Q: A tryptophan stands out in this largely hydrophobic site on an Aspergillus transcription factor domain-containing protein. The binder is a 64-residue minibinder with two helices.

The target sequence is: MARNEINTPVILSSFKTRIDDLLTSPPPSTHIEALAYTQSLILYQIMRLFDGDIHARVSAEPLIPVLKTAALNLLSLVHFPAVEAETDSSAPMEAVMQSWSDWVYQESARRTALFSFYLIQIYRLIIGENNLSCDGRLGLNHSWYLSAQLWNAQTAFDFAVAWNENQHFLICNADFVGALQSARPADVDLFGRMLLSTVLGVDQAKAWFYSRGAIL

The starting binder is: MRREALREVFERLGKIAKKLLDAIDEIRERSDDDDDKDVFRFIKRFLEELLYIIEKILRAYVDD

Predicted complex (target, then binder):
Amino acid sequence: MARNEINTPVILSSFKTRIDDLLTSPPPSTHIEALAYTQSLILYQIMRLFDGDIHARVSAEPLIPVLKTAALNLLSLVHFPAVEAETDSSAPMEAVMQSWSDWVYQESARRTALFSFYLIQIYRLIIGENNLSCDGRLGLNHSWYLSAQLWNAQTAFDFAVAWNENQHFLICNADFVGALQSARPADVDLFGRMLLSTVLGVDQAKAWFYSRGAIL
Amino acid sequence: MRREALREVFERLGKIAKKLLDAIDEIRERSDDDDDKDVFRFIKRFLEELLYIIEKILRAYVDD
């Protein structure tokens, strides 16, 4: 009967078996496979942190370098736009529409890699390291798009409209200063809210949203 | 890898993420430590955003 048993250890054991199979498989051969591989490792690490068992957390430590290597490999496959290269120009709609699928892959990979480094930092905080360092893996040499309008676009047409009509809010080197001066709360998606809370601290992030009539 | 196999991989990742979201609420309710509850809240936000990334890839891959 479902009420008589907590299925969390069984679920974690099943997922562990699948991850062990993944780790013994040949390395990913395509860009999209590298994305899936890295996301699988993120899910496995969350399962170990999520277990609440100190032995599970310690047993996850040998896989941190594996996740870091996978994230770095994923980053080697994507383009990092620079602020100086961003233009606020209108582009032909058809050209922007044609770029949507690749942009989604690129942004997904950038965000997945940032997740990997962020998760590693949270894990280190949990095991008693006193400093959450903001190293170059969170900001330096990494850029991504804060704009909720770009990320949440459901079709190539919606993406092209958003691209041409809104600021993109490109974040480089974890520098939110320019974006926070001009963005509205609705411009900041859930991923951005998570990182903003980490960079500014929760109270300052709440204050930014509150001063603009919103909640973090 | 063929498109059908890739679709199944990401669909499986999405199902795993959804199951983890369900389980995290159960474990968080069992915890008496407020620091642990805050950690589980951050992990839940991770899973939600990771699930959204998986769903975006599924749409972009299927539309190809």

How do they meet?

A: All structures and binding outcomes here are computed, not measured. That tryptophan, target W151, meets Y52, V60's neighbour-turn residue K56 and I53 on the binder's second helix, while binder F46 and L50 lie against target F115. Along the first helix, binder F10, L13 and L20 cover a strip including target I32, L43 and M47. This design is the first running best.

Q: True or false: the F40S/Y52T/I54L variant would outperform it in binding the target.

A: False, it is predicted to underperform, so the start stays. Beforehand, binder F40 touches target F50, binder Y52 meets target W151 and hydrogen-bonds to N152, and binder I54 grazes target Q39. The variant cannot be placed reliably, so the loss of aromatic surface is only a possible cause.

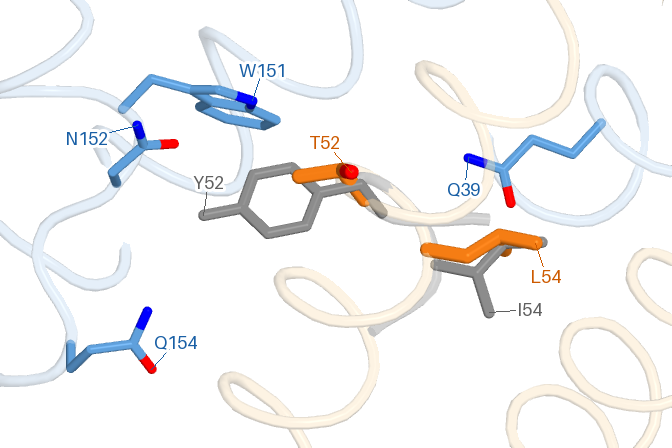
Y52T/I54L is overlaid on the earlier pose near target Q39, W151 and N152, with old side chains gray, new ones orange and target residues blue. These views use one predicted model apiece and draw its polar contacts as dashes; only those that persist from model to model count as bonds in the text.

Q: Were the binder to carry F10I/L50A/A60M, how would it fare?

A: Likely worse, by prediction, and the set is dropped. In the start, binder F10 covers target I32, L35 and A36, binder L50 sits among target Q39, I42, L43 and F115, and binder A60 meets target V104. Alanine may leave a hollow at 50, but no dependable pose shows it.

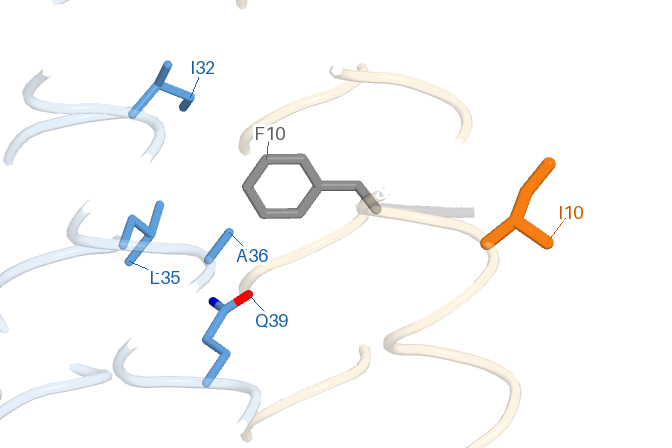
F10I is overlaid on the earlier pose beside target I32, L35 and A36.

Q: Is binding better after F46L/I57R, or not?

A: It is predicted to be worse, so the start stands. Binder F46 originally fills a hydrophobic patch around target F115, Y118 and I122, and binder I57 meets target L35 and S108. Shrinking one or burying a charge at the other could hurt, though the variant's placement is again uncertain.

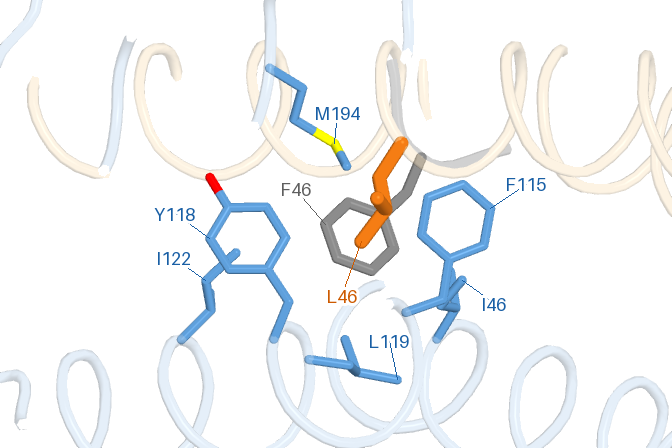
F46L is overlaid on the earlier pose among target F115, Y118, L119 and I122.

Q: True or false: M1R/L20V would outperform the running best.

A: True, by a large predicted margin, and both are carried forward. Binder position 1, in a loop, has no stable contact either way. Valine at 20 keeps target M47 but leaves F15, while binder A17, I24 and I27 gain target L43, I46 and D51, respectively. The first helix may settle differently, but neither substitution is isolated.

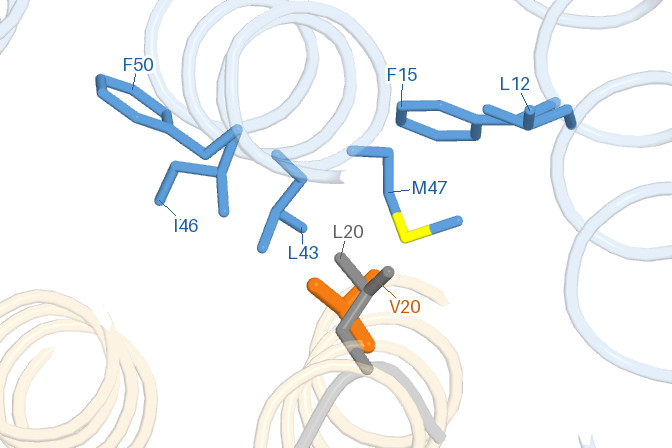
L20V is shown with target F15, L43, M47 and F50.

Q: How would a binder carrying A23I/R41S/A60V fare?

A: Better, in the prediction, and it becomes the running best. Binder A23 only brushes target I11, whereas isoleucine rests against both I11 and M47, plausibly burying more hydrophobic surface. Binder position 41 stays without a steady partner, and V60 keeps alanine's contacts with target W100, S101 and V104.

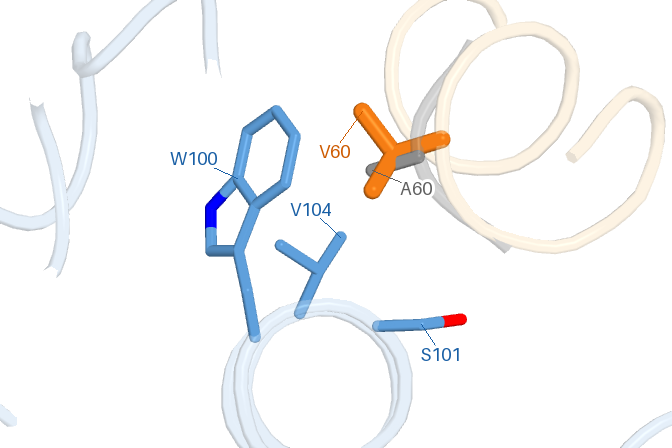
A60V is shown beside target W100, S101 and V104.

Q: Does V9F/F10Y improve binding, or not?

A: Predicted binding is about unchanged, so neither is kept. Binder F9 leans more fully on target A36, and binder Y10 trades target L35 for a hydrogen bond to Q39. Nearby contacts also shift, and gains may offset losses.

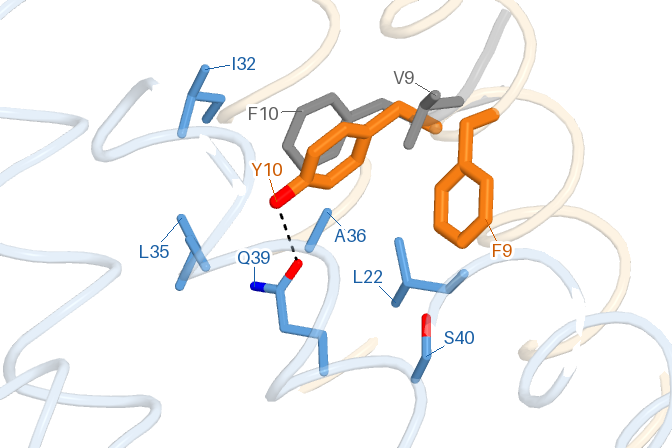
V9F/F10Y is shown with target I32, L35, A36 and Q39.

Q: True or false: A17K/E26Q/E49A would beat the running best.

A: False, it is predicted to be far worse and is discarded. Lysine at 17 loses alanine's contact with target L43, a hydrophobic partner ill suited to charge. Alanine at 49 gives up target F115 and L190, keeping F191 and adding M194. Binder position 26 moves from grazing target N4 to touching R3. Either loss could contribute.

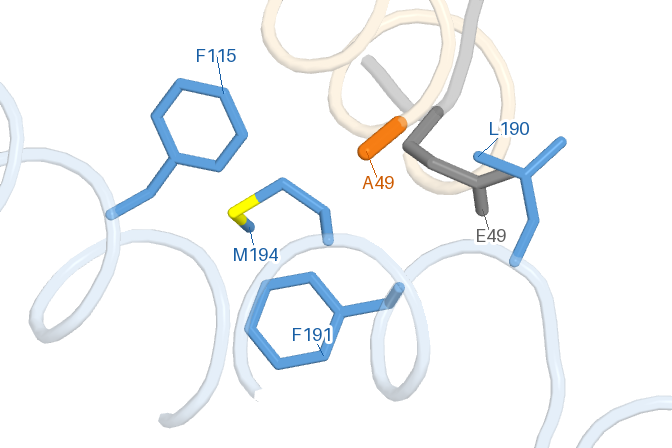
E49A is shown near target F115, L190, F191 and M194.

Q: Were the binder to carry K19V/V20L, how would it compare?

A: It is expected to bind better, and both are kept. Binder K19 has no steady partner, but valine finds target L12. The restored leucine at 20 exchanges target F15 for L12, L43 and F50 while holding M47, and binder I23 and I24 also reach target F50. Improvements accompany both directions at 20, suggesting its best size depends on its neighbours.

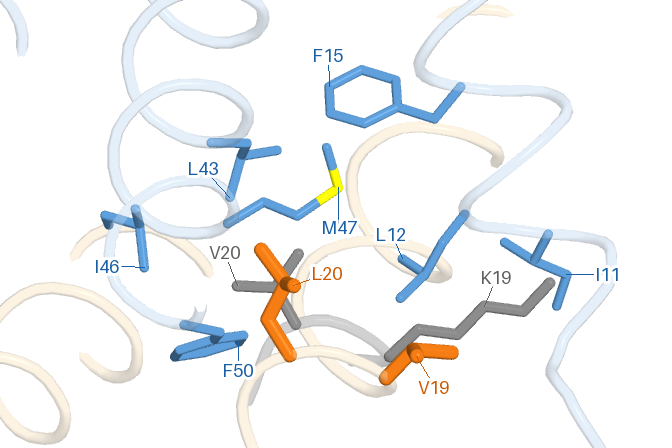
K19V/V20L is shown against target L12, L43, M47 and F50.

Q: Is binding better after F10V/I16R/L50I?

A: No, the prediction is far worse, and the running best holds. Valine at 10 loses target A36 and scarcely reaches I32. Arginine at 16 leaves target L43 and brings positive charge near target R18. Isoleucine at 50 keeps target I42 and F115 but loses Q39 and L43. Poorer packing and repulsion may both matter.

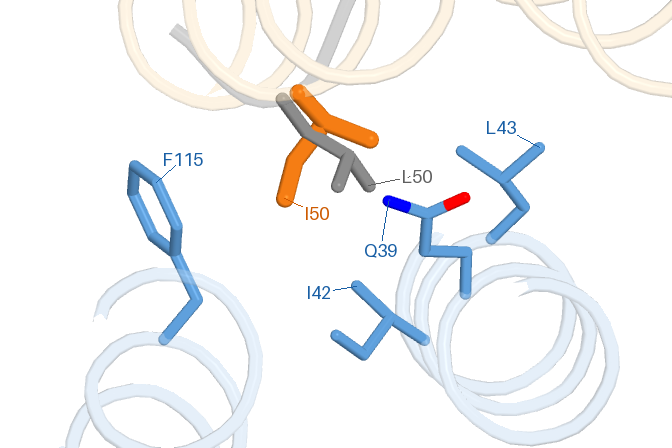
L50I is shown among target Q39, I42, L43 and F115.

Q: True or false: F10V/F46L would outperform the running best.

A: False, it is modelled as worse and is dropped. Binder position 10 loses its hold on target I32 and A36. Leucine at 46 keeps target M194 but loses F115, Y118 and I122. Both smaller side chains seem to leave hydrophobic surface uncovered here.

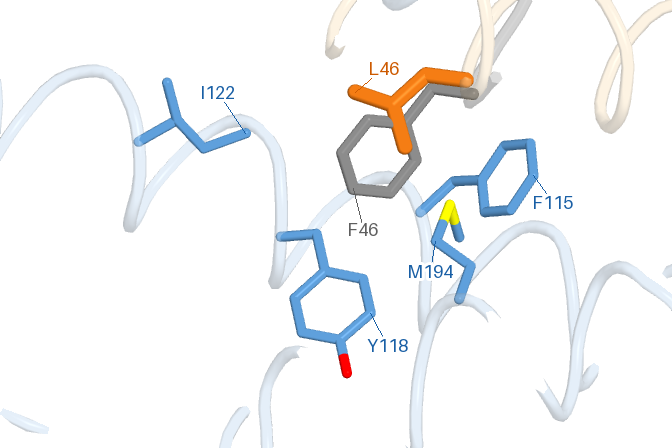
F46L is shown with target F115, Y118, I122 and M194.

Q: How would the binder fare with K56R/I57V?

A: On par, by prediction, so nothing changes. Arginine at 56 preserves lysine's hydrogen bonds to the backbone of target W151 and A153, as another long donor might. Valine at 57 keeps target L35 but loses V104 and Y105, with no evident net cost.

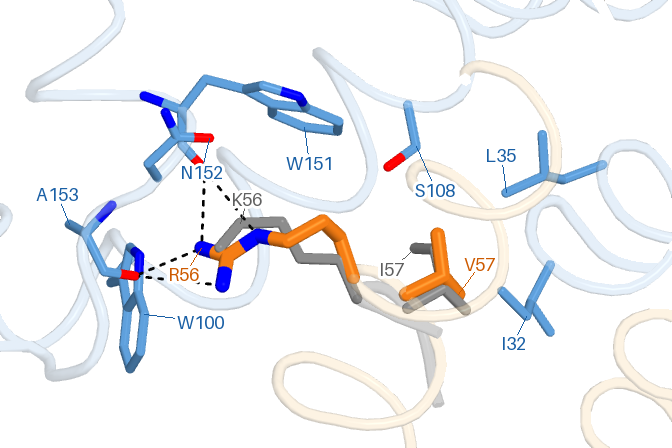
K56R/I57V is shown near target L35, W151 and A153.

Q: Is binding better after E49N/R59H, or not?

A: Not better; it is computed to be about the same, and neither is adopted. Asparagine at 49 retains target F115, L190 and F191 and adds a hydrogen bond to the F191 backbone. Histidine at 59 still bonds to the backbone of target Q154. Neither original charge appears essential.

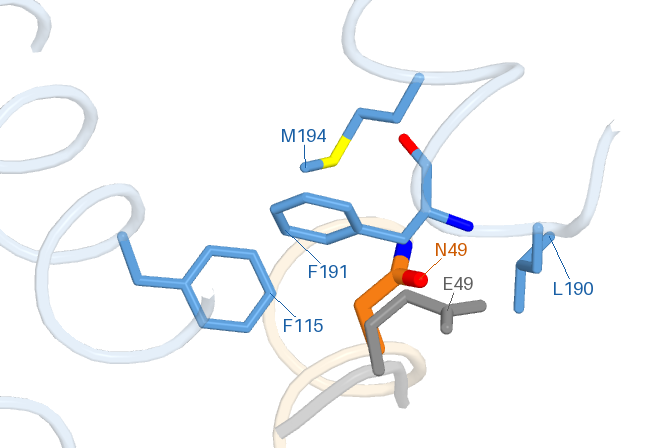
E49N is shown beside target F115, L190 and F191.

Q: True or false: F46W/K56Y would bind better than the running best.

A: False, it is predicted to be far worse and is set aside. Tryptophan at 46 keeps the old partners and adds target L119, and tyrosine at 56 adds a hydrogen bond to target W100. Binder I43 and R59 lose target L49 and Q154, respectively. The bulkier rings may strain the fit, but the contacts don't explain so large a drop.

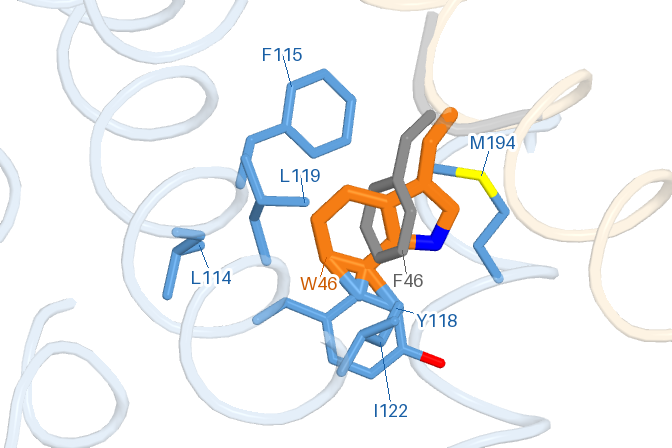
F46W is shown among target F115, Y118, L119 and I122.

Q: Were the binder to carry F10Y/L13P/I53L, how would it do?

A: Far worse, in the prediction, so this step is dropped. Binder L13 nestles against target A36, S40 and L43, which proline only skims. Proline also lacks the backbone hydrogen a helix needs, making it the likeliest culprit. Binder Y10 keeps the previous contacts, and binder L53 adds target F115.

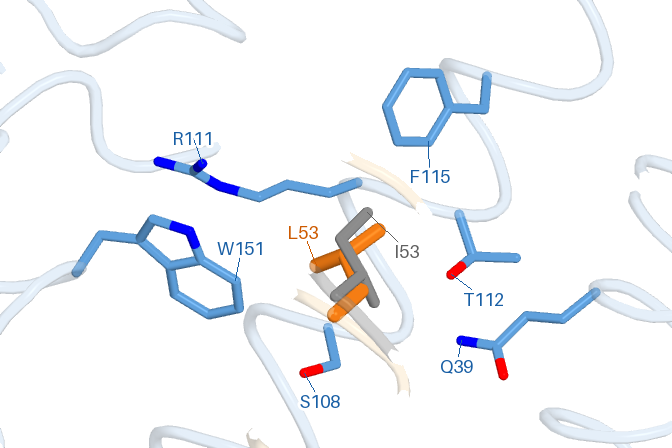
I53L is shown with target S108, R111, F115 and W151.

Q: Is binding better after F42M/F46L/I53V?

A: Better, yes, as modelled, and all are carried forward. Binder F42 has no stable contact, whereas flexible methionine reaches target I122, L125 and L132. Leucine at 46 keeps target F115 and Y118, trading I122 and M194 for L119. Valine at 53 swaps target R111 for F115, and binder D36 gains a hydrogen bond to target H55. F46L also appears in losing steps, so its company probably matters: methionine may cover what leucine leaves.

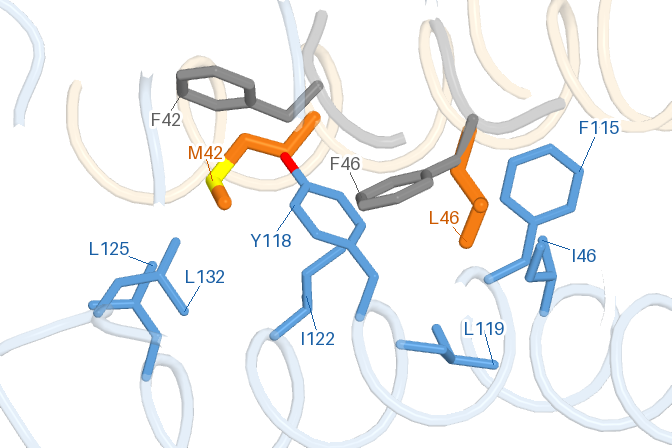
F42M/F46L is shown against target F115, Y118, I122, L125 and L132.

Q: True or false: V19L/R59I would outperform the running best.

A: False, a tie is predicted, and neither is kept. Leucine at 19 extends from target L12 to T8 and I11, while isoleucine at 59 forfeits the hydrogen bonds to target Q154. The effects may cancel, or both may be small.

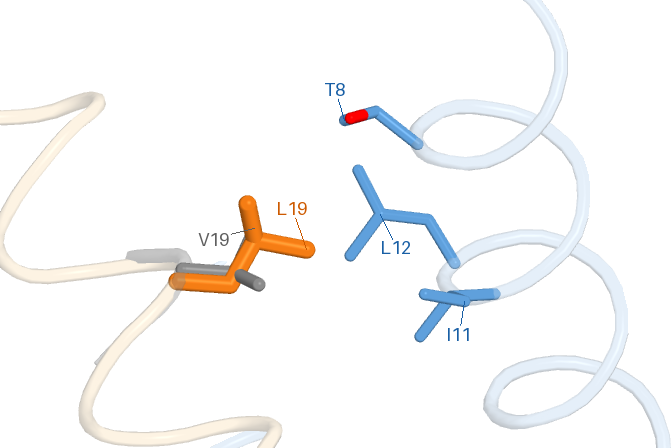
V19L is shown beside target T8, I11 and L12.

Q: How would R12L/D35R fare against the running best?

A: Predicted binding is about level, so the running best stays. Leucine at 12 replaces a like-charge encounter with nonpolar contact on target R18, and binder R2 gains a salt bridge to target E33. Binder position 35 has no steady partner either way. The contacts don't explain why no gain follows.

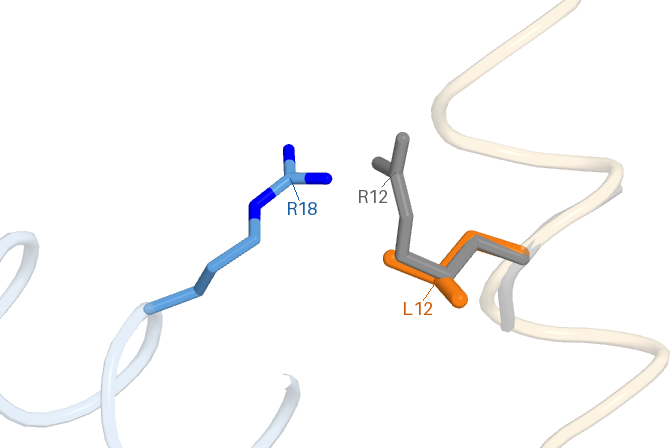
R12L is shown next to target R18.

Q: Is binding better after L6M/K15E, or not?

A: Not better; the prediction is about unchanged, and the pair is left out. Methionine at 6 keeps target I32 and adds E33, while binder position 15 stays unengaged. Binder R2 pairs with target E33, but binder I57 loses target Y105, perhaps an even trade.

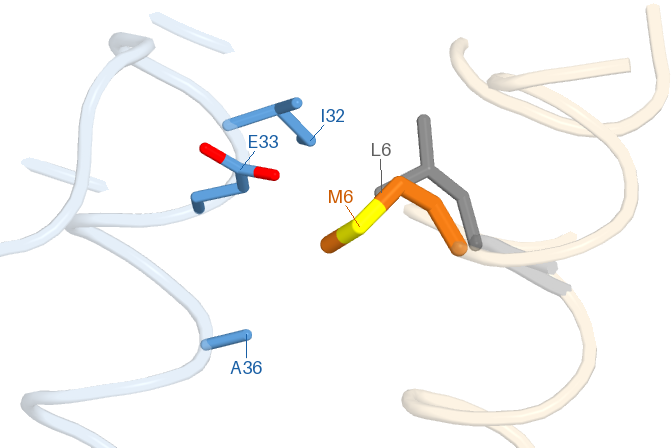
L6M is shown near target I32, E33 and A36.

Q: Which design is best overall?

A: The one carrying M1R/K19V/A23I/R41S/F42M/F46L/I53V/A60V, with leucine restored at 20. It is predicted to bind far better than the start, with a confidently modelled interface.

Its sequence is: RRREALREVFERLGKIAKVLLDIIDEIRERSDDDDDKDVFSMIKRLLEELLYVIEKILRVYVDD

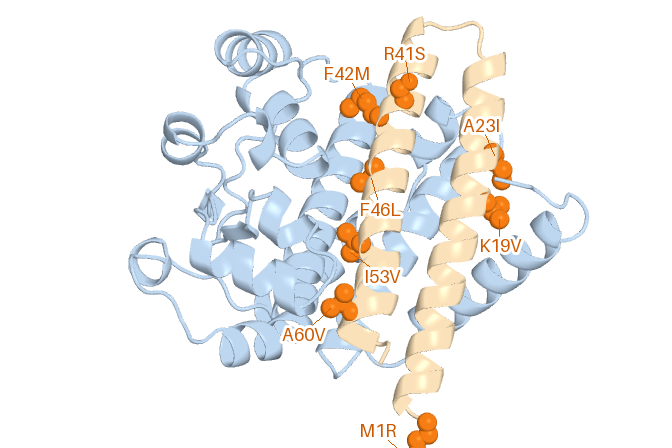
The final complex is shown with the target pale blue, the binder pale orange and side chains that differ from the start as orange spheres.

Q: What does this target want from a binder?

A: The predictions favor extended hydrophobic contact along both helices. On the first, that means an aromatic ring at binder 10 against target I32 and A36, and aliphatic side chains at binder 13, 16, 19, 20, 23 and 24 along target L12, F15, L43, M47 and F50.

On the second, they favor binder M42, L46 and V53 together, with L50, covering the surface from target L125 past F115 to W151, and binder I57 and V60 near target V104. Binder Y52, K56 and R59 supply hydrogen bonds along target W151 to Q154, although the charges at binder 49 and 59 seem dispensable.

The predictions disfavor variants with proline at binder 13, positive charge at 16 or 17, smaller side chains at 10, alanine or isoleucine at 50, or larger rings at 46 and 56 together. Each warning comes from combined substitutions, so individual blame is inferred. Extra contacts alone do not guarantee better predicted binding; a side chain also has to suit its neighbours.